Designing a nanobody against a DUF2642 protein from Aneurinibacillus

The target is a DUF2642 domain-containing protein from Aneurinibacillus, and the sequence used here may be just one domain of it. The binding site lies mostly on its beta strands, with small contributions from loops and a helix. The binder is a nanobody, a single antibody domain of 112 residues with three variable loops (CDR1, CDR2 and CDR3) on a supporting framework. Every structure and every shift in binding described here comes from computation, and none has been measured.

Target sequence: MMQYDKYIGKMIQLTYSDLDGELVCVVGHILYTLKNRAFVFETAEEGRQLIVYNRHVLDIKEVSTPPAFTAPEIAPDNFA

Starting nanobody: EVQLVESGGGLVQAGGSLRLSCVASGITISDHDMAWYRQPPGNERDWVATIDDDGSLYADSVKGRFTVSRDNAKNTLYLQMNSLEPEDTATYYCWDLDDEIWGQGTLVTVSS

Co-folded model of the target and the binder:
Amino acid sequence: MMQYDKYIGKMIQLTYSDLDGELVCVVGHILYTLKNRAFVFETAEEGRQLIVYNRHVLDIKEVSTPPAFTAPEIAPDNFA
Amino acid sequence: EVQLVESGGGLVQAGGSLRLSCVASGITISDHDMAWYRQPPGNERDWVATIDDDGSLYADSVKGRFTVSRDNAKNTLYLQMNSLEPEDTATYYCWDLDDEIWGQGTLVTVSS
């Protein structure tokens, strides 16, 4: 299944490498697929729309019970 | 060597229009999927529009106001921006989805 079509319409947690090569973990949903190459993703918090390449996806999972973003530890970007 | 060079940015009043250009060299622009991004001051780059052989897609914030197009004879990608708002102020970048390369950017400032 390519292309993550099964996640369309679902809230997901996406871990990927962005266009500047930085590791990003974000919650949101896939809006459109771009051929068999990439997809347009919309973030839940700010509604940002961005392109994610399929080959840059490191992890993707459906969020059925949203994890509390009350992460108690405060090391914000060292958290894997 | 692939290069993308944006131009056409400047200062414009809210409600105005502006057309950006991205001239490509080292590739034939019609063979590639292309996009426009923008980076507002102090913020991350945001996707604006994508164009390929099948058509174009737009971010919700610009849909109906911006139009991406290309002129294959001039090897140039365009972004027509209408009904500009102060929140459209940003540096606009051309992106080649196939080569994963940016241009240098062109600054657009929309004043109220």

Residues are numbered sequentially along each chain, without an antibody numbering scheme. The target's site offers the hydrophobic side chains of L19, L34, V40, L50 and I51, the aromatic rings of Y32 and Y53, and the positive charges of K35, R37, R48 and R55. The starting nanobody meets it with all three loops and a good deal of framework. Each trial alters the nanobody and is compared with the best design so far.

What happens when three changes are made together: D to E at position 52 and D to G at position 53, both in CDR2, and E to D at position 100 in CDR3? Predicted binding is stronger. The binder's D52 only grazes the target's K35, whereas the longer E52 packs against the target's L34. Position 53 has no lasting contact as either residue. D100, like the glutamate it replaces, lies against the target's Y53 and forms a salt bridge, a pairing of opposite charges, with the target's R55.

In the framework, the binder's Y37 gains a hydrogen bond to the backbone of the target's I51, and its E44 and R45 now pack against the target's R48 and L19, respectively. This trial cannot assign the gain to any single change. All three are carried forward.

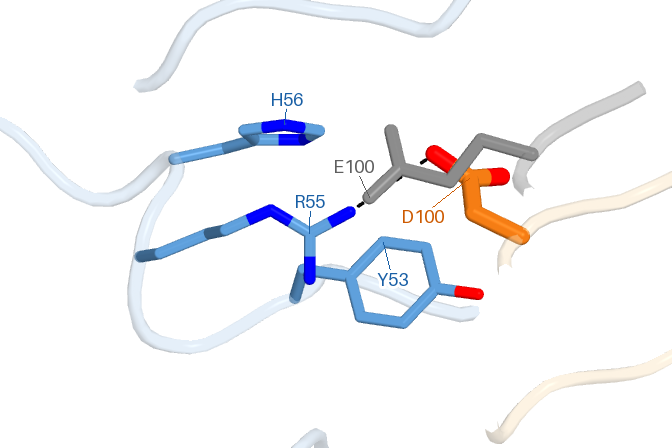
E to D at position 100 beside the target's Y53, R55 and H56, with the old side chain in gray, the new one in orange and the target's residues in blue. Dashes in these pictures mark polar contacts in a single prediction; a bond that most other predictions lack is treated as absent in the text.

What does D to N at position 98, in CDR3, do? It is predicted to boost binding, and it is kept. The aspartate packs against the target's R37 and forms a salt bridge with it. Asparagine, nearly the same shape but neutral, makes a hydrogen bond to that arginine instead. Giving up a salt bridge might seem costly, but burying a charge means stripping away its water, and the binder's D33 already pairs with R37. A neutral partner may therefore suit this spot better than a second acid.

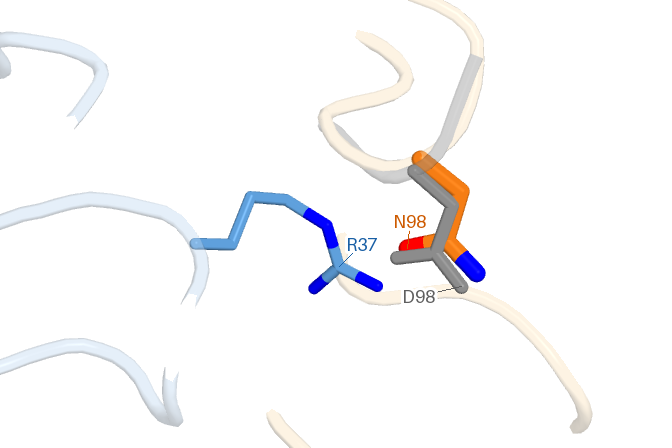
D to N at position 98, with the target's R37.

How does the design fare with E to W at position 52? Predicted binding is much weaker, and E52 stays. The glutamate rests against the target's L34, which might look like a good partner for a large hydrophobic ring. With tryptophan, however, the complex cannot be modelled reliably, so there are no new contacts to inspect. The rigid double ring may simply not fit where a slim, flexible side chain does.

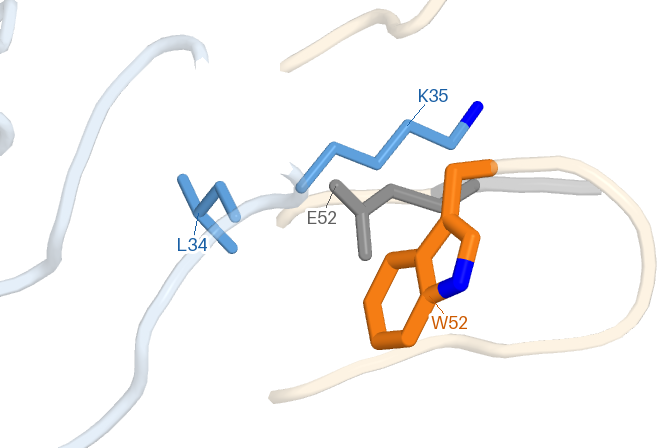
E to W at position 52 near the target's L34 and K35, with the variant laid onto the earlier design's pose.

What is the effect of Y to L at position 58, in CDR2? Predicted binding is essentially unchanged. Neither side chain holds a contact with the target, which probably explains why a ring can be traded for a branched chain with so little consequence. The binder's N98 picks up some packing against the target's R37, without any clear benefit. The best design so far keeps Y58.

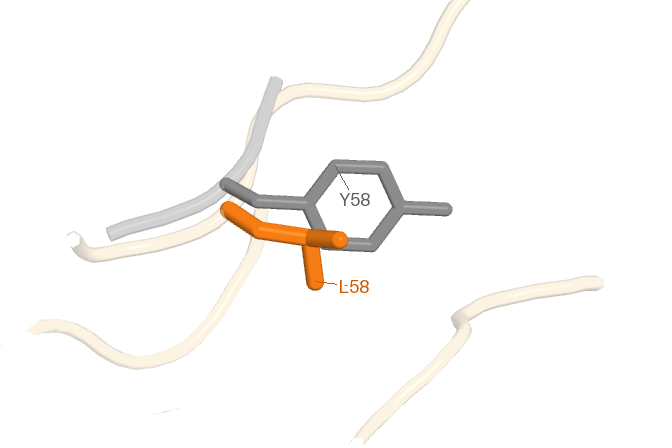
Y to L at position 58, with no target residue close enough to be drawn.

And D to E at position 100, which restores the starting residue there? This is predicted to diminish binding sharply, so D100 remains. Both acids pack against the target's Y53 and pair with its R55, so the local contacts do not explain the loss. The differences lie elsewhere. The binder's R45, D60 and W95 stop packing against the target's L19, Q49 and I51, respectively. In exchange, R45 forms a salt bridge with the target's D20, E52 packs against its K35, and W95 hydrogen bonds to its Y53.

One reading is that the extra carbon in glutamate nudges the whole nanobody into a less snug position. Because this change is made alone, it also suggests that the shorter acid contributed to the gain in the first trial.

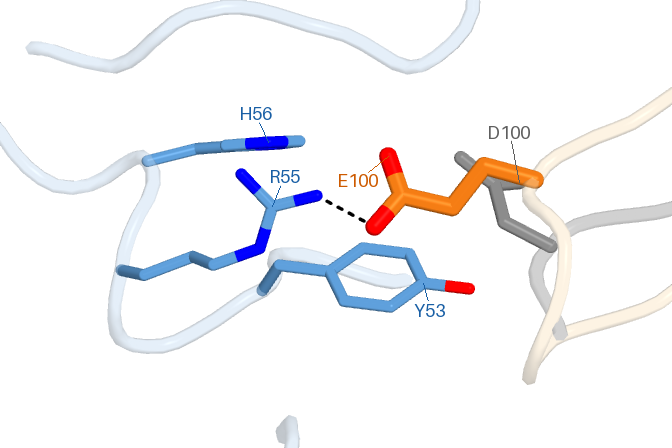
D to E at position 100, with the target's Y53, R55 and H56.

What about D to R at the same position? Predicted binding is far weaker, with no dependable model of the complex, and the change is dropped. D100 supplies a negative partner for the target's R55. Arginine removes that pairing and would bring a long, positive side chain toward another positive one. Repulsion is a plausible cause, and length may matter too, given the result with glutamate.

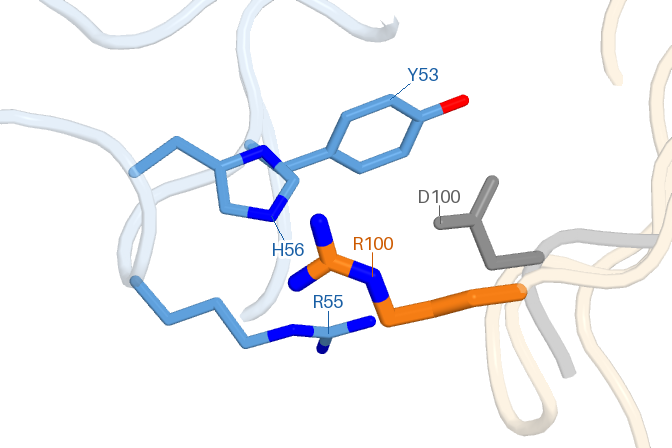
D to R at position 100, with the target's Y53, R55 and H56.

How does L to F at position 97, in CDR3, turn out? It is predicted to diminish binding greatly, and L97 is retained. The leucine packs against the target's I51 while its backbone hydrogen bonds to the target's Y53. The phenylalanine variant has no trustworthy bound arrangement. Both residues are hydrophobic, so shape is the likelier problem: a broad, flat ring may not sit where the leucine does, and could pull the backbone away from its partner.

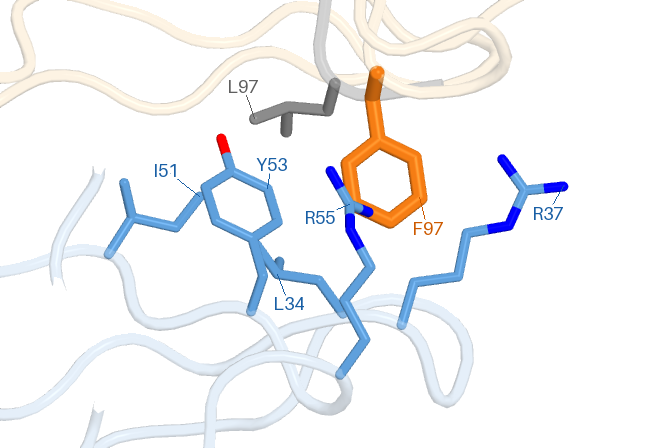
L to F at position 97, among the target's L34, R37, I51, Y53 and R55.

What follows from D to Y at position 33, in CDR1? Predicted binding becomes much weaker, and the nanobody can no longer be placed on the target with confidence. D33 packs against the target's K35 and forms salt bridges with both K35 and R37. Tyrosine is neutral and far larger, so it would give up both pairings and might crowd the site as well. The aspartate stays.

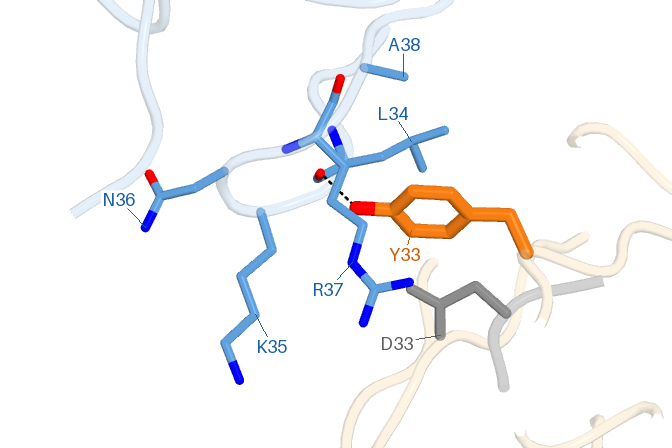
D to Y at position 33, with the target's L34, K35, N36, R37 and A38.

What comes of combining E to G at position 52, Y to N at position 58 and L to A at position 97? The set is predicted to diminish binding severely, and none of it is kept. No reliable complex emerges. Glycine removes the side chain that meets the target's L34, and alanine removes most of the one that meets its I51, while Y58 has no steady contact to lose. Lost packing is a reasonable guess, but the changes cannot be judged separately.

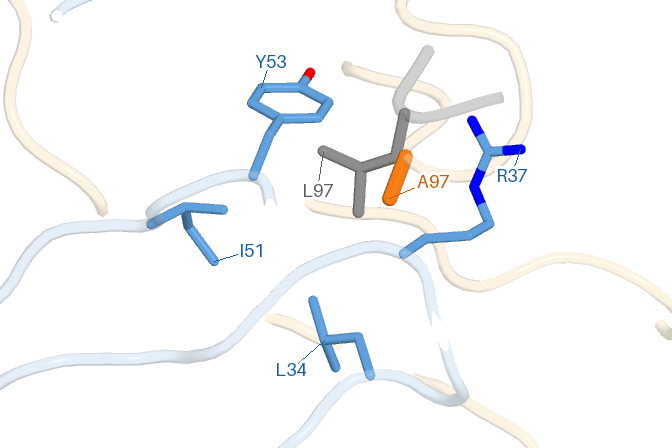
L to A at position 97, with the target's L34, R37, I51 and Y53.

What does G to R at position 55 of the binder, in CDR2, bring? Predicted binding is stronger, and the change joins the best design so far. Glycine has no side chain and makes no lasting contact here. Arginine reaches across and hydrogen bonds to the backbone of the target's T33, a role that suits its long chain tipped with hydrogen bond donors. Nearby, the binder's E52 now packs against the target's K35 and hydrogen bonds to that residue's backbone. The gain probably reflects both the added contact and a better seated CDR2.

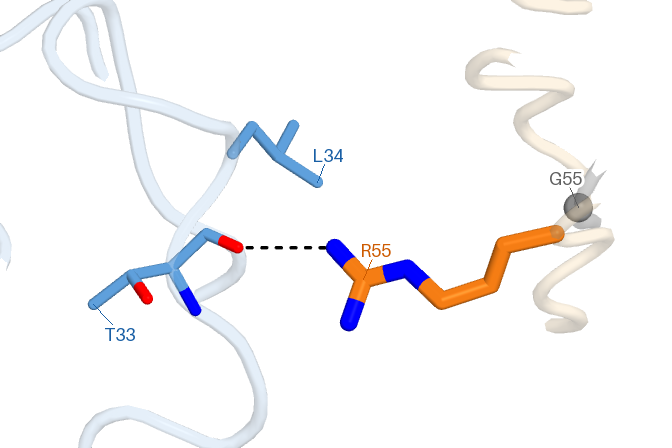
G to R at binder position 55, with the target's T33 and L34.

How does D to N at position 31, in CDR1, compare? Predicted binding stays about level, and D31 is left in place. Neither residue engages the target steadily. The same substitution helps at position 98, where the side chain meets the target's R37, so its value seems to depend on the neighbours rather than on shedding a negative charge as such.

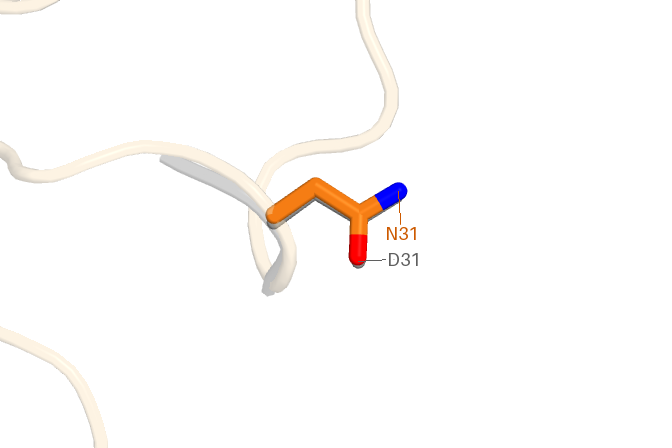
D to N at position 31, with no target residue near enough to be shown.

What is the result of A to S at position 59, in CDR2? There is no appreciable change in predicted binding. Alanine only brushes the target's Q49, and serine does the same, its added hydroxyl finding no steady partner on the target. A59 is retained.

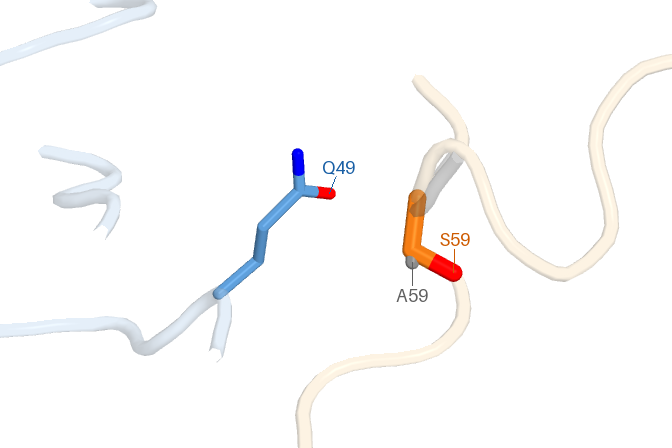
A to S at position 59, with the target's Q49.

What happens with L to P at position 57, A to Y at position 59 and D to Y at position 100, all at once? Predicted binding is far weaker, and all three are discarded. The variant yields no credible bound structure. L57 packs against the target's Y32, and proline could disturb that contact by constraining the CDR2 backbone. Tyrosine at 59 adds bulk beside the target's Q49, and tyrosine at 100 cannot form the salt bridge with the target's R55. Any of these could contribute.

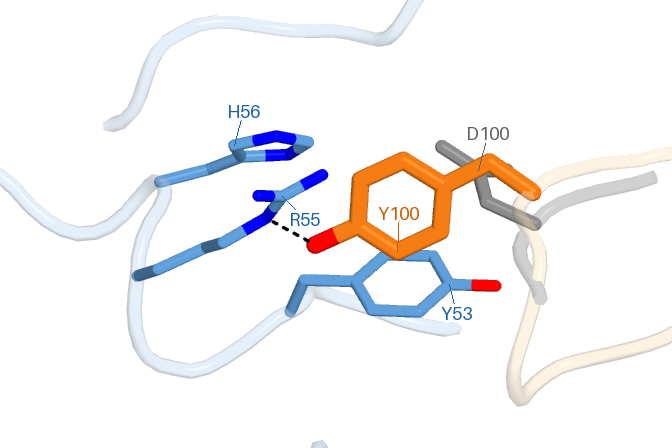
D to Y at position 100, with the target's Y53, R55 and H56.

And A to Y at position 59 by itself? This too is predicted to diminish binding greatly, so alanine stays. The tyrosine does pack against the target's Q49, which alanine hardly reaches. But the binder's framework residue W47 loses its packing against the target's Y32 and L50, along with its backbone-to-backbone hydrogen bond to Q49. The ring appears to wedge this part of the interface apart, gaining a contact at the expense of more valuable ones. It could be enough to explain the previous trial, though that does not clear the other two changes.

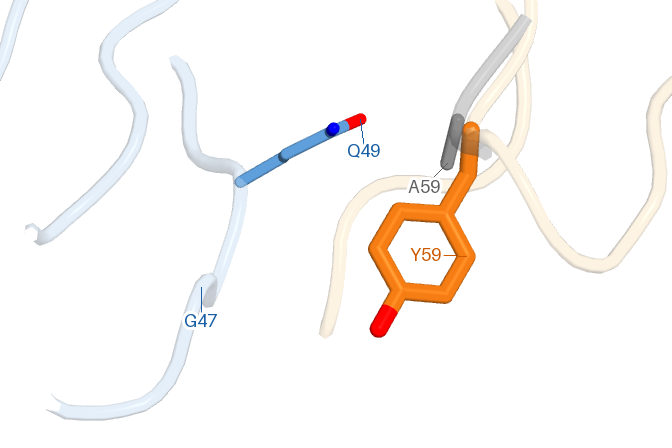
A to Y at position 59, with the target's G47 and Q49.

How does the design respond to L to Y at position 97? Predicted binding is again much weaker, and the leucine is kept. With no reliable model of the complex, nothing shows whether the packing against the target's I51 or the backbone bond to its Y53 could survive. Tyrosine fares as phenylalanine does, which supports the inference that an aromatic ring fits poorly here, with or without a hydroxyl.

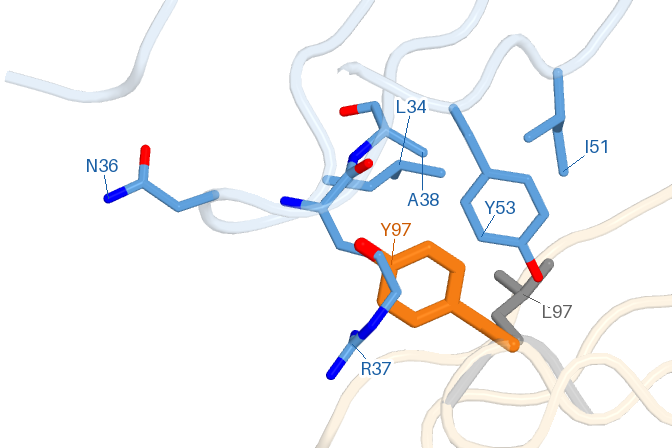
L to Y at position 97 near the target's L34, R37, I51 and Y53, with the variant laid onto the earlier design's pose.

What is the combined effect of D to S at position 33, W to Y at position 95 and D to L at position 100? Together they are predicted to diminish binding steeply, and they are not adopted. The bound arrangement is too uncertain to read. Serine and leucine remove the acids that pair with the target's K35, R37 and R55. In CDR3, tyrosine offers a smaller ring than W95, which spans the target's L19, I51 and Y53. Each is a possible cost, and their shares are unknown.

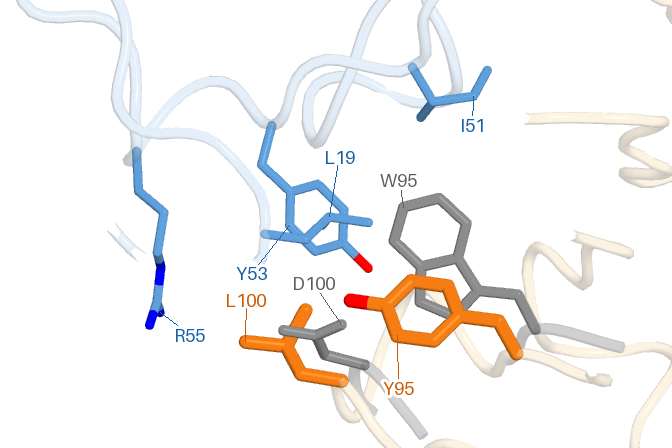
W to Y at position 95 and D to L at position 100, with the target's L19, I51, Y53 and R55.

The best design overall is the one reached with G to R at position 55. It also carries D to E at 52, D to G at 53, D to N at 98 and E to D at 100. Its predicted binding is far stronger than that of the starting nanobody, and its interface is modelled with confidence.

Final nanobody: EVQLVESGGGLVQAGGSLRLSCVASGITISDHDMAWYRQPPGNERDWVATIEGDRSLYADSVKGRFTVSRDNAKNTLYLQMNSLEPEDTATYYCWDLNDDIWGQGTLVTVSS

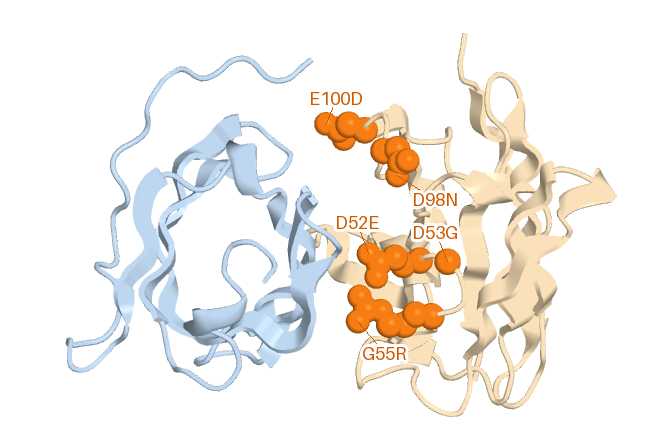
The whole final complex, with the target in pale blue, the binder in pale orange and the side chains that differ from the start as orange spheres.

For this target, the predictions favor a close hydrophobic fit bordered by well placed polar groups. The binder's W47 covers the target's Y32, V40, Q49, L50 and I51, while its Y37, R45, L57, W95, L97 and W102 add packing across the target's L19, Y32, I51 and Y53. The binder's E44 and D46 pair with the target's R48. Most of these positions are never varied alone, so their importance is inferred from the modelled contacts.

Where single changes give direct evidence, the predictions favor aspartate at binder position 33 for the target's K35 and R37, neutral asparagine at 98 beside R37, and the short acid aspartate at 100 for the target's R55. They also favor leucine at 97, a slim side chain such as glutamate at 52, arginine at 55 to reach the target's backbone, and a small residue at 59. Positions 31 and 58 tolerate the single changes tried but gain nothing. The things to avoid are aromatic rings in place of the residues at 33, 52, 59 and 97, a longer or positive side chain at 100, and any new contact that comes at the cost of the binder's W47.